# Side-chain replacements in a minibinder against a tetratricopeptide repeat protein

The target is a tetratricopeptide repeat domain protein from Cytophagales.

Target sequence: MTTLTNPSYIKNNIMKNNKAKLSRSHQAIILMQQAKQLFESNNYNEAIQYYTRVIDLGTTLNNLAYTLYMRGCTYEAVGNIEEACIDWNEAQKLNIVHSLGVDFVEEALSKYQVN

Starting binder sequence: SESVSVFARNGDDGSIGVNAFTSRVYVEISVDARGLSREERREVARRAGKIVERAVRELEAARA

Co-folded model of the target and the binder:
Amino acid sequence: MTTLTNPSYIKNNIMKNNKAKLSRSHQAIILMQQAKQLFESNNYNEAIQYYTRVIDLGTTLNNLAYTLYMRGCTYEAVGNIEEACIDWNEAQKLNIVHSLGVDFVEEALSKYQVN
Amino acid sequence: SESVSVFARNGDDGSIGVNAFTSRVYVEISVDARGLSREERREVARRAGKIVERAVRELEAARA
Repeated sequence: MTTLTNPSYIKNNIMKNNKAKLSRSHQAIILMQQAKQLFESNNYNEAIQYYTRVIDLGTTLNNLAYTLYMRGCTYEAVGNIEEACIDWNEAQKLNIVHSLGVDFVEEALSKYQVN
Repeated sequence: SESVSVFARNGDDGSIGVNAFTSRVYVEISVDARGLSREERREVARRAGKIVERAVRELEAARA
């Protein structure tokens, strides 16, 4: 009964699937940092393009959540509030929480709440 | 020099995943936060975020 649940076999299958995700995760992280550098340099339209490439890459949920939040902030910076809120709503569905000097998605959305 | 990116995300299992990274270094920790209020989760994420951010900066310095 134990051979089908051998921990080594289960671990190896998880490692193989995670290796493919980690490769895309590594590519995504490079693009995410390039986008952030563009954002910090006020090159917002270019930053949006790089964040969009991360989203299109099909990476981990962690990278996707961060990227949607940051693209939302970048859309806000160029005055595209509707697109910002779309991205922030998607990030919120992914349970992102930012606490180190970055507004929570809830706070970002509250700035543009309509009554 | 490259700035450090930091974020946190609530896991389905009641954990908080806290991540810090540059293009060269990635650090992630998971903190059990089951039973914590939303406000307590925010504080856990904030404290853990500072820890992992410092760890990334130390690793970047060691690679220099």

All structures and outcomes here are computed by a structure prediction model, not measured, and real binding may differ.

## Design 1: alanine 8 to tryptophan, aspartate 12 to serine

With these two replacements, the design ranks far worse than the starting binder, which is the first reference. Binder Ala8, in the first strand, pairs backbone to backbone with target Val97, while loop residue Asp12 only grazes target Asn95. The model cannot place the variant reliably. A bulky indole may crowd the backbone pairing, but the two changes cannot be separated.

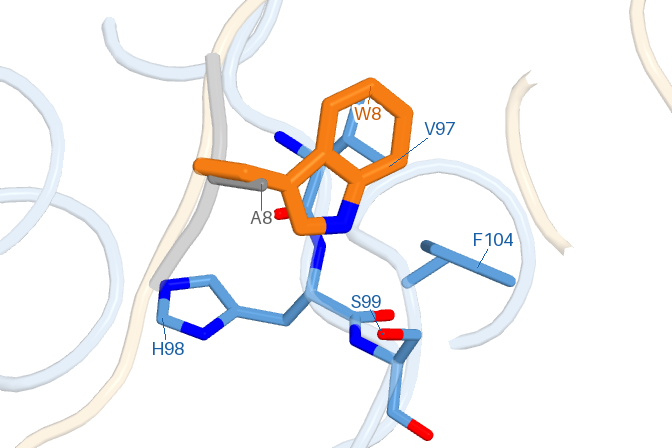
Alanine 8 to tryptophan near target Val97, His98, Ser99 and Phe104, with the old side chain gray, the new one orange and target residues blue. Here and below, any dashes link polar atoms that lie close in one sampled model; some don't hold up in repeat predictions, and the text doesn't count them.

## Design 2: serine 3 to asparagine, phenylalanine 7 to valine

Predicted affinity is much lower for this pair. In the reference, binder Ser3 hydrogen bonds to target Glu40 and, through its backbone, to Gln33. Binder Phe7 rests against target Asn62 and Tyr66. No dependable complex emerges for the variant. Valine probably lacks the reach of the ring, and asparagine may also disturb the loop's hydrogen bonds.

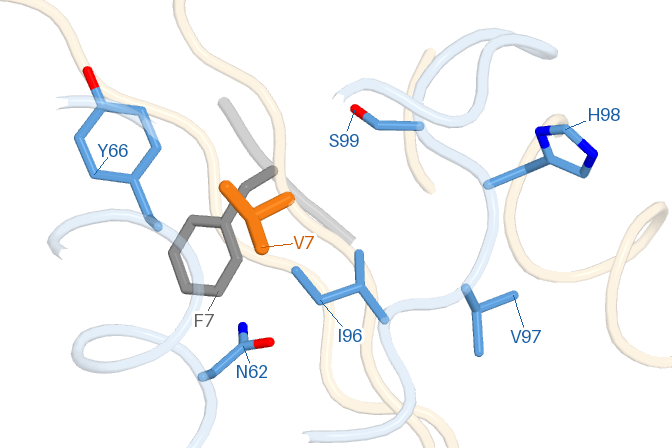
Phenylalanine 7 to valine, with target Asn62, Tyr66 and Ile96 to Ser99.

## Design 3: threonine 22 to serine

This replacement is predicted to improve binding greatly. Binder Thr22, in the loop after the second strand, only brushes target Ile29 and Gln33, whereas Ser22 makes a backbone hydrogen bond to Gln33. Binder Phe7 and Tyr26 also gain packing against target Asn63. Serine keeps the hydroxyl but lacks threonine's methyl branch, which plausibly lets the loop settle against the target helix. This design becomes the reference, and Ser22 is carried forward.

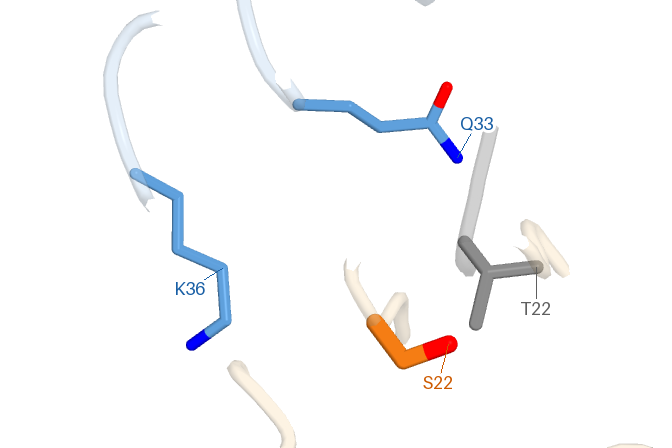
Threonine 22 to serine beside target Gln33 and Lys36.

## Design 4: valine 18 to serine

By the model, this design is far less likely to bind. Binder Val18, in the second strand, has only marginal contact with target Asn62, and the serine variant has no trustworthy placement. So slight a contact does not explain the loss. Valine favors strands and packs well in hydrophobic cores, so it may be supporting the binder's own fold.

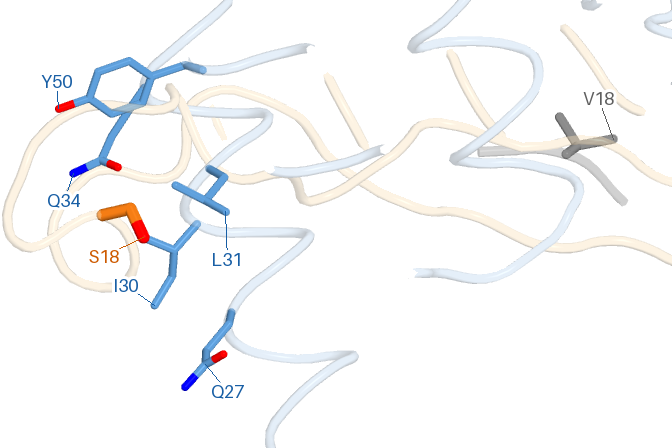
Valine 18 to serine, with target Gln27, Ile30, Leu31, Gln34 and Tyr50.

## Design 5: arginine 9 to glutamate, phenylalanine 21 to leucine

Together, these replacements are expected to reduce affinity sharply. Binder Arg9 lies along target Leu61, Asn62, Leu94 and Ile96 and hydrogen bonds to the Leu94 backbone. Binder Phe21 contacts target Met32, Gln33, Lys36 and Tyr66. The variant's position on the target is uncertain. Glutamate is shorter than arginine and cannot donate a hydrogen bond to a backbone carbonyl, making it a likely cause, although leucine could contribute.

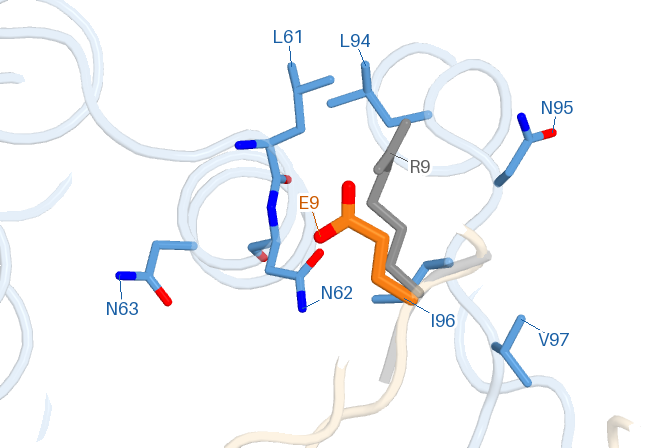
Arginine 9 to glutamate among target Leu61, Asn62, Leu94 and Ile96.

## Design 6: phenylalanine 7 to arginine, asparagine 19 to aspartate

The design ranks far below the reference. There, binder Phe7 nestles among target Met32, Asn62, Asn63 and Tyr66, and binder Asn19 hydrogen bonds to Asn62. The model finds no convincing arrangement for the variant. Both replacements bring charge to the same patch of uncharged residues. Losing the ring, losing the amide's hydrogen bond donor or burying either charge could be responsible.

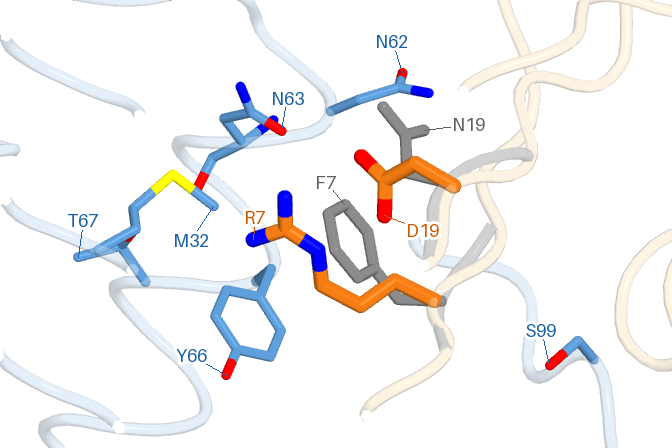
Phenylalanine 7 to arginine and asparagine 19 to aspartate near target Met32, Asn62, Asn63 and Tyr66.

## Design 7: arginine 9 to tyrosine, arginine 46 to glutamine

These changes are predicted to impair binding severely. Binder Arg9 packs around target Leu61 and Leu94 and bonds to the Leu94 backbone. Arg46, on the binder's helix, lies against target Ser99 and Leu100, with a backbone hydrogen bond to Ser99. The variant does not dock with any certainty. A rigid ring may be unable to follow arginine's path, and glutamine offers less packing surface; neither effect is isolated.

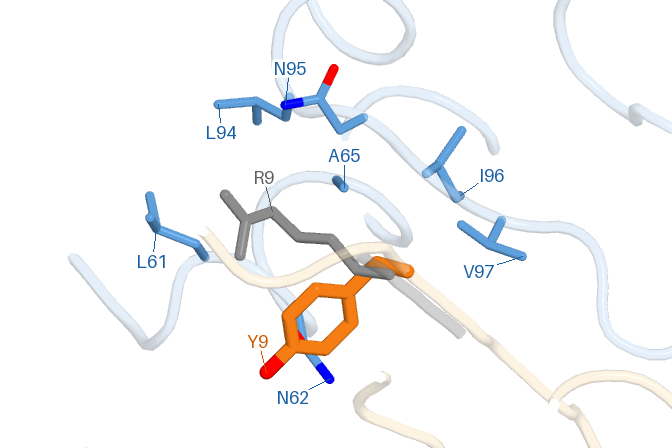
Arginine 9 to tyrosine, with target Leu61, Asn62, Ala65 and Leu94 to Val97.

## Design 8: glycine 17 to glutamate, phenylalanine 21 to leucine

Predicted affinity is higher with this combination. Binder Glu17, in the second strand, keeps glycine's backbone hydrogen bond to target Asn62 and adds packing against that residue. Binder Leu21 retains phenylalanine's contacts with target Met32, Gln33 and Tyr66, giving up Lys36. Elsewhere, binder Phe7 gains a backbone hydrogen bond to Asn62, and Asn19 now packs against Asn62 and bonds to target Asn63. Binder Arg9 loses contact with target Ile96.

Replacing a flexible glycine may steady the strand beside Asn62, though the credit cannot be divided. Leucine is tolerated here, which points to glutamate 9 as the trouble in design 5. This design becomes the reference, carrying Glu17 and Leu21 along with Ser22.

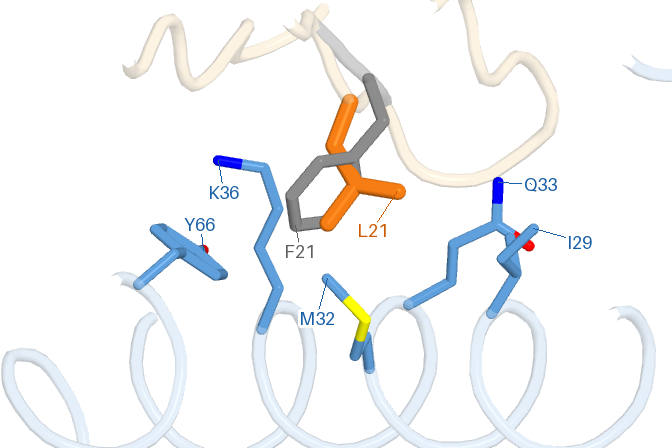
Phenylalanine 21 to leucine against target Ile29, Met32, Gln33, Lys36 and Tyr66.

## Design 9: valine 31 to isoleucine

The design ranks about level with the reference. Binder Val31, in the third strand, just reaches target Tyr9, while Ile31 has no consistent target contact. Packing between binder Ala8 and target Val97 is also lost. Both side chains are branched and hydrophobic, so they probably serve the strand equally well. The reference keeps valine.

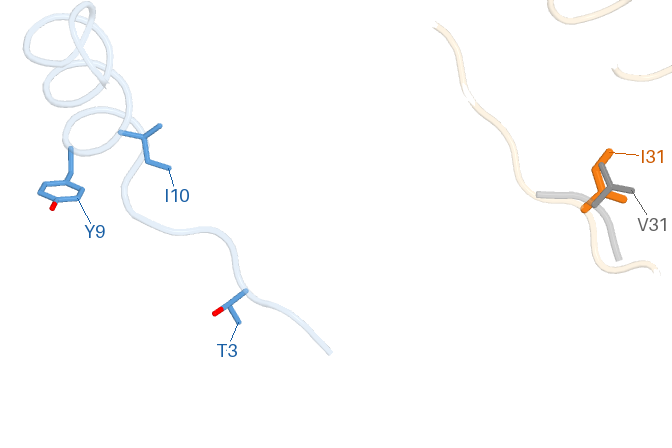
Valine 31 to isoleucine near target Thr3, Tyr9 and Ile10.

## Design 10: glycine 11 to alanine, valine 25 to alanine

The model makes this design much less likely to bind. Binder position 11 has no lasting target contact with either residue, and loop position 25 keeps its backbone hydrogen bond to target Gln33. The losses lie elsewhere: binder Ala8 and Ala45 no longer pack against target Val97, nor binder Asn19 against target Asn62. This suggests an indirect effect on the binder's shape, from either replacement.

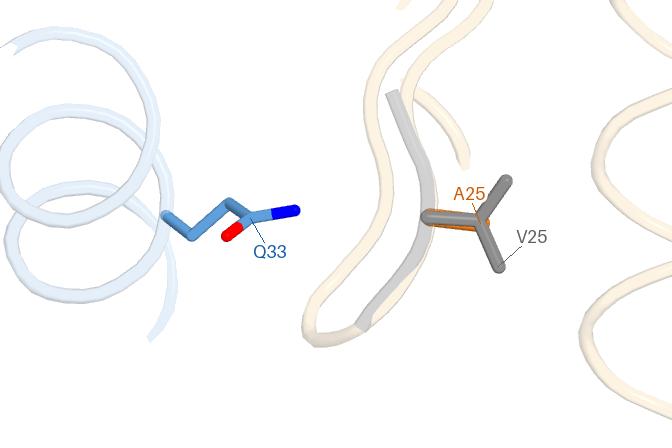
Valine 25 to alanine beside target Gln33.

## Design 11: arginine 9 to glutamine

On its own, this replacement is expected to reduce affinity substantially. Binder Arg9 stretches across target Leu61, Asn62 and Leu94 and bonds to the Leu94 backbone; with glutamine, the model cannot settle on a complex. Glutamine can donate hydrogen bonds but is shorter and neutral. Taken with the glutamate and tyrosine variants, this suggests the site needs arginine's long, flexible chain and charged tip.

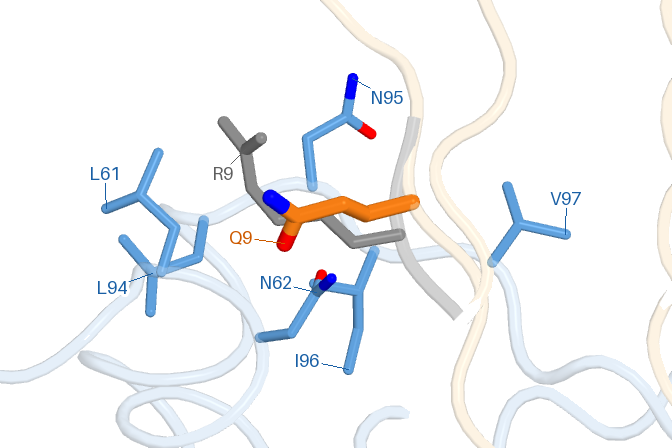
Arginine 9 to glutamine, with target Leu61, Asn62 and Leu94 to Val97.

## Design 12: valine 25 to alanine, arginine 63 to leucine

This pair ranks much worse than the reference. Binder Ala25 preserves the backbone bond to target Gln33, and position 63, at the end of the helix, stays clear of the target. However, binder Phe7 loses its backbone bond to target Asn62, and binder Asn19 loses its packing there. The alanine and the Asn19 loss recur from design 10, casting suspicion on position 25 without isolating it.

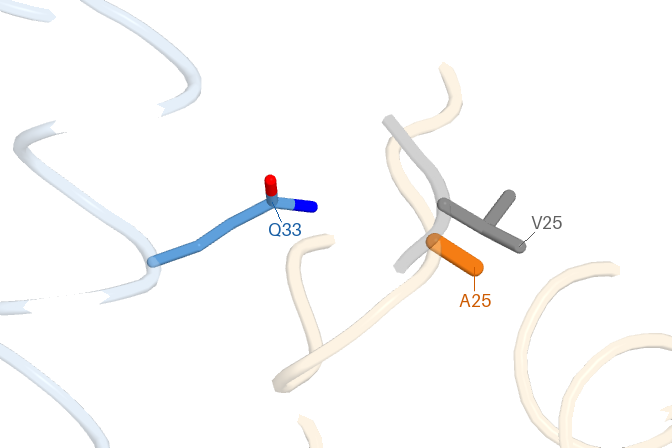
Valine 25 to alanine, shown with target Gln33.

## Design 13: serine 22 to methionine

Methionine here is predicted to impair binding markedly. Binder Ser22 makes its backbone hydrogen bond to target Gln33, whereas the variant has no credible binding geometry. Since serine also ranks well above threonine, this loop position appears to favor a small, unbranched polar residue. A long hydrophobic chain may keep the backbone from approaching Gln33.

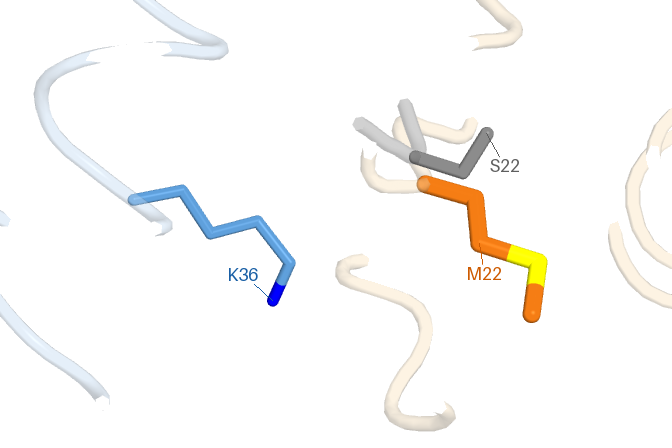
Serine 22 to methionine near target Lys36.

## Design 14: arginine 24 to lysine, tyrosine 26 to methionine

Predicted affinity falls steeply with these replacements. Binder position 24 only skims target Gln33, before and after. Binder Tyr26, in the third strand, packs against target Ile29 and Asn63 and hydrogen bonds to Asn63; Met26 keeps only the Ile29 contact. The binder shifts, Phe7 loses its Asn62 backbone bond and Asn63 packing, and Asn19 stops packing against Asn62. Loss of tyrosine's ring and hydroxyl is the likelier cause, though lysine is not tested alone.

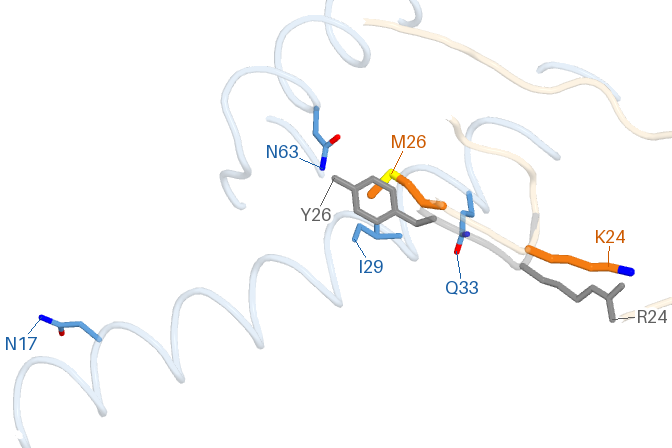
Tyrosine 26 to methionine and arginine 24 to lysine, with target Ile29, Gln33 and Asn63.

## Design 15: arginine 41 to glutamine

The design ranks worse than the reference. Arg41, on the binder's helix, makes only glancing contact with target Val97, and Gln41 makes none that persists. Binder Ala45, one turn along, also loses its packing against Val97. The longer arginine may help hold the helix near this target loop, although such light contact explains the result only in part.

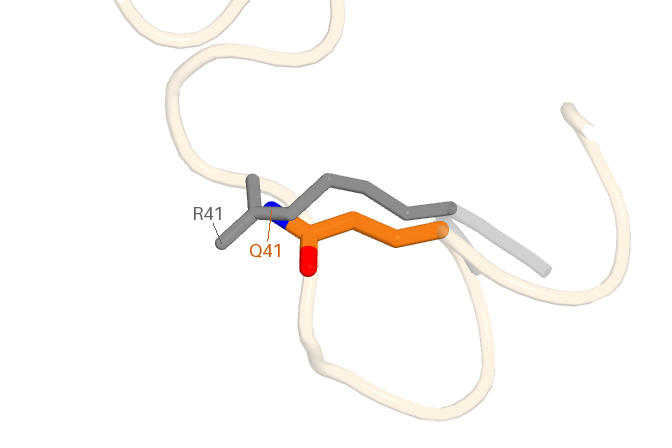
Arginine 41 to glutamine, with no target residue close enough to be drawn.

## Design 16: valine 25 to asparagine

By the model, binding is far less likely with asparagine. The backbone hydrogen bond from binder position 25 to target Gln33 survives, but the binder moves on the target. Binder Asn19 loses packing against target Asn62, and binder Ala45 against target Val97. This single change echoes both alanine variants, suggesting that valine's branched, hydrophobic side chain shapes the loop and so positions distant contacts.

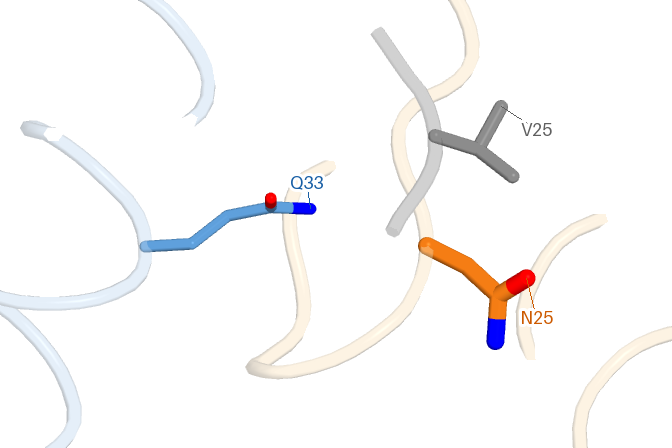
Valine 25 to asparagine beside target Gln33.

## Design 17: arginine 9 to tyrosine, valine 44 to tyrosine

The two tyrosines are expected to reduce affinity greatly. In the reference, binder Arg9 engages target Leu61, Asn62 and Leu94, while helix residue Val44 scarcely meets target Leu4. The variant cannot be positioned reliably. The result fits the other replacements of Arg9, though a large ring at position 44 could also disrupt the binder's packing.

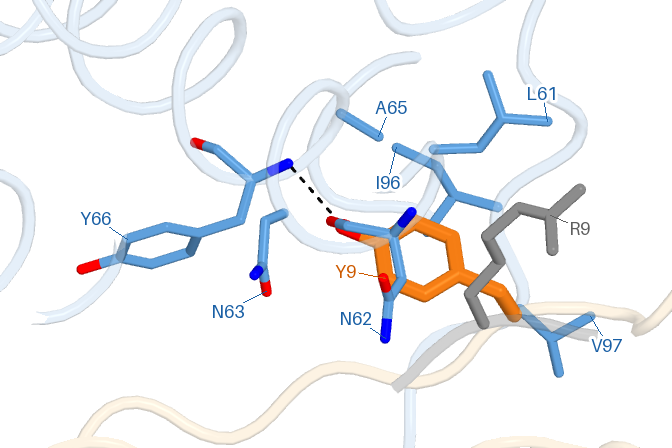
Arginine 9 to tyrosine among target Leu61, Asn62, Tyr66, Ile96 and Val97.

## The best design

Design 8 is the best overall. It carries Glu17, Leu21 and Ser22, ranks far better than the starting binder and has a confidently predicted interface.

Final binder sequence: SESVSVFARNGDDGSIEVNALSSRVYVEISVDARGLSREERREVARRAGKIVERAVRELEAARA

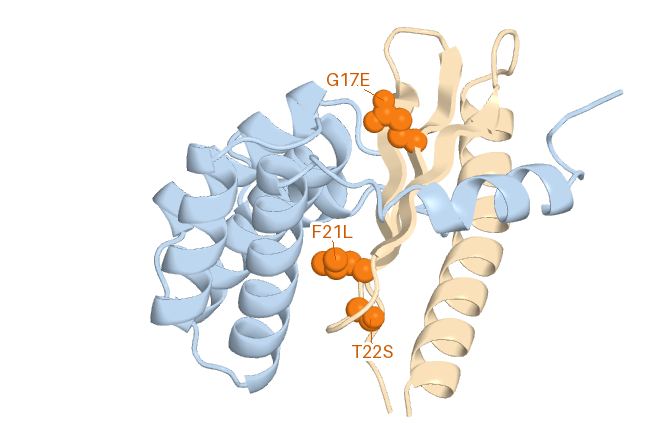
The final complex, with the target pale blue, the binder pale orange and the side chains that differ from the start as orange spheres.

## What this target wants from a binder

The predictions favor a binder that surrounds target Asn62, Asn63 and Tyr66 with close packing and hydrogen bonds, supplied by binder Ser5, Phe7, Glu17, Asn19 and Tyr26. Aromatic rings at 7 and 26 and an amide at 19 appear worth keeping, although they are changed only in pairs. Arginine is strongly favored at 9, where it reaches target Leu61 and Leu94. Beside it, binder Ala8 and Asn10 pair with the backbone of target Val97 and Asn95.

Around target Gln33, the model favors a small serine at binder position 22 and valine at 25, and accepts hydrophobic leucine at 21 alongside Glu17. Binder Val27, Ile29 and Ile51 add hydrophobic contacts with the helix holding target Ile10 and Ile14, but these go untested.

The predictions argue against replacing Arg9, enlarging Ser22, shortening Arg41 or making Val18 or Val25 polar. Light contact with the target does not make a residue free to change, since it may hold the rest of the interface in place.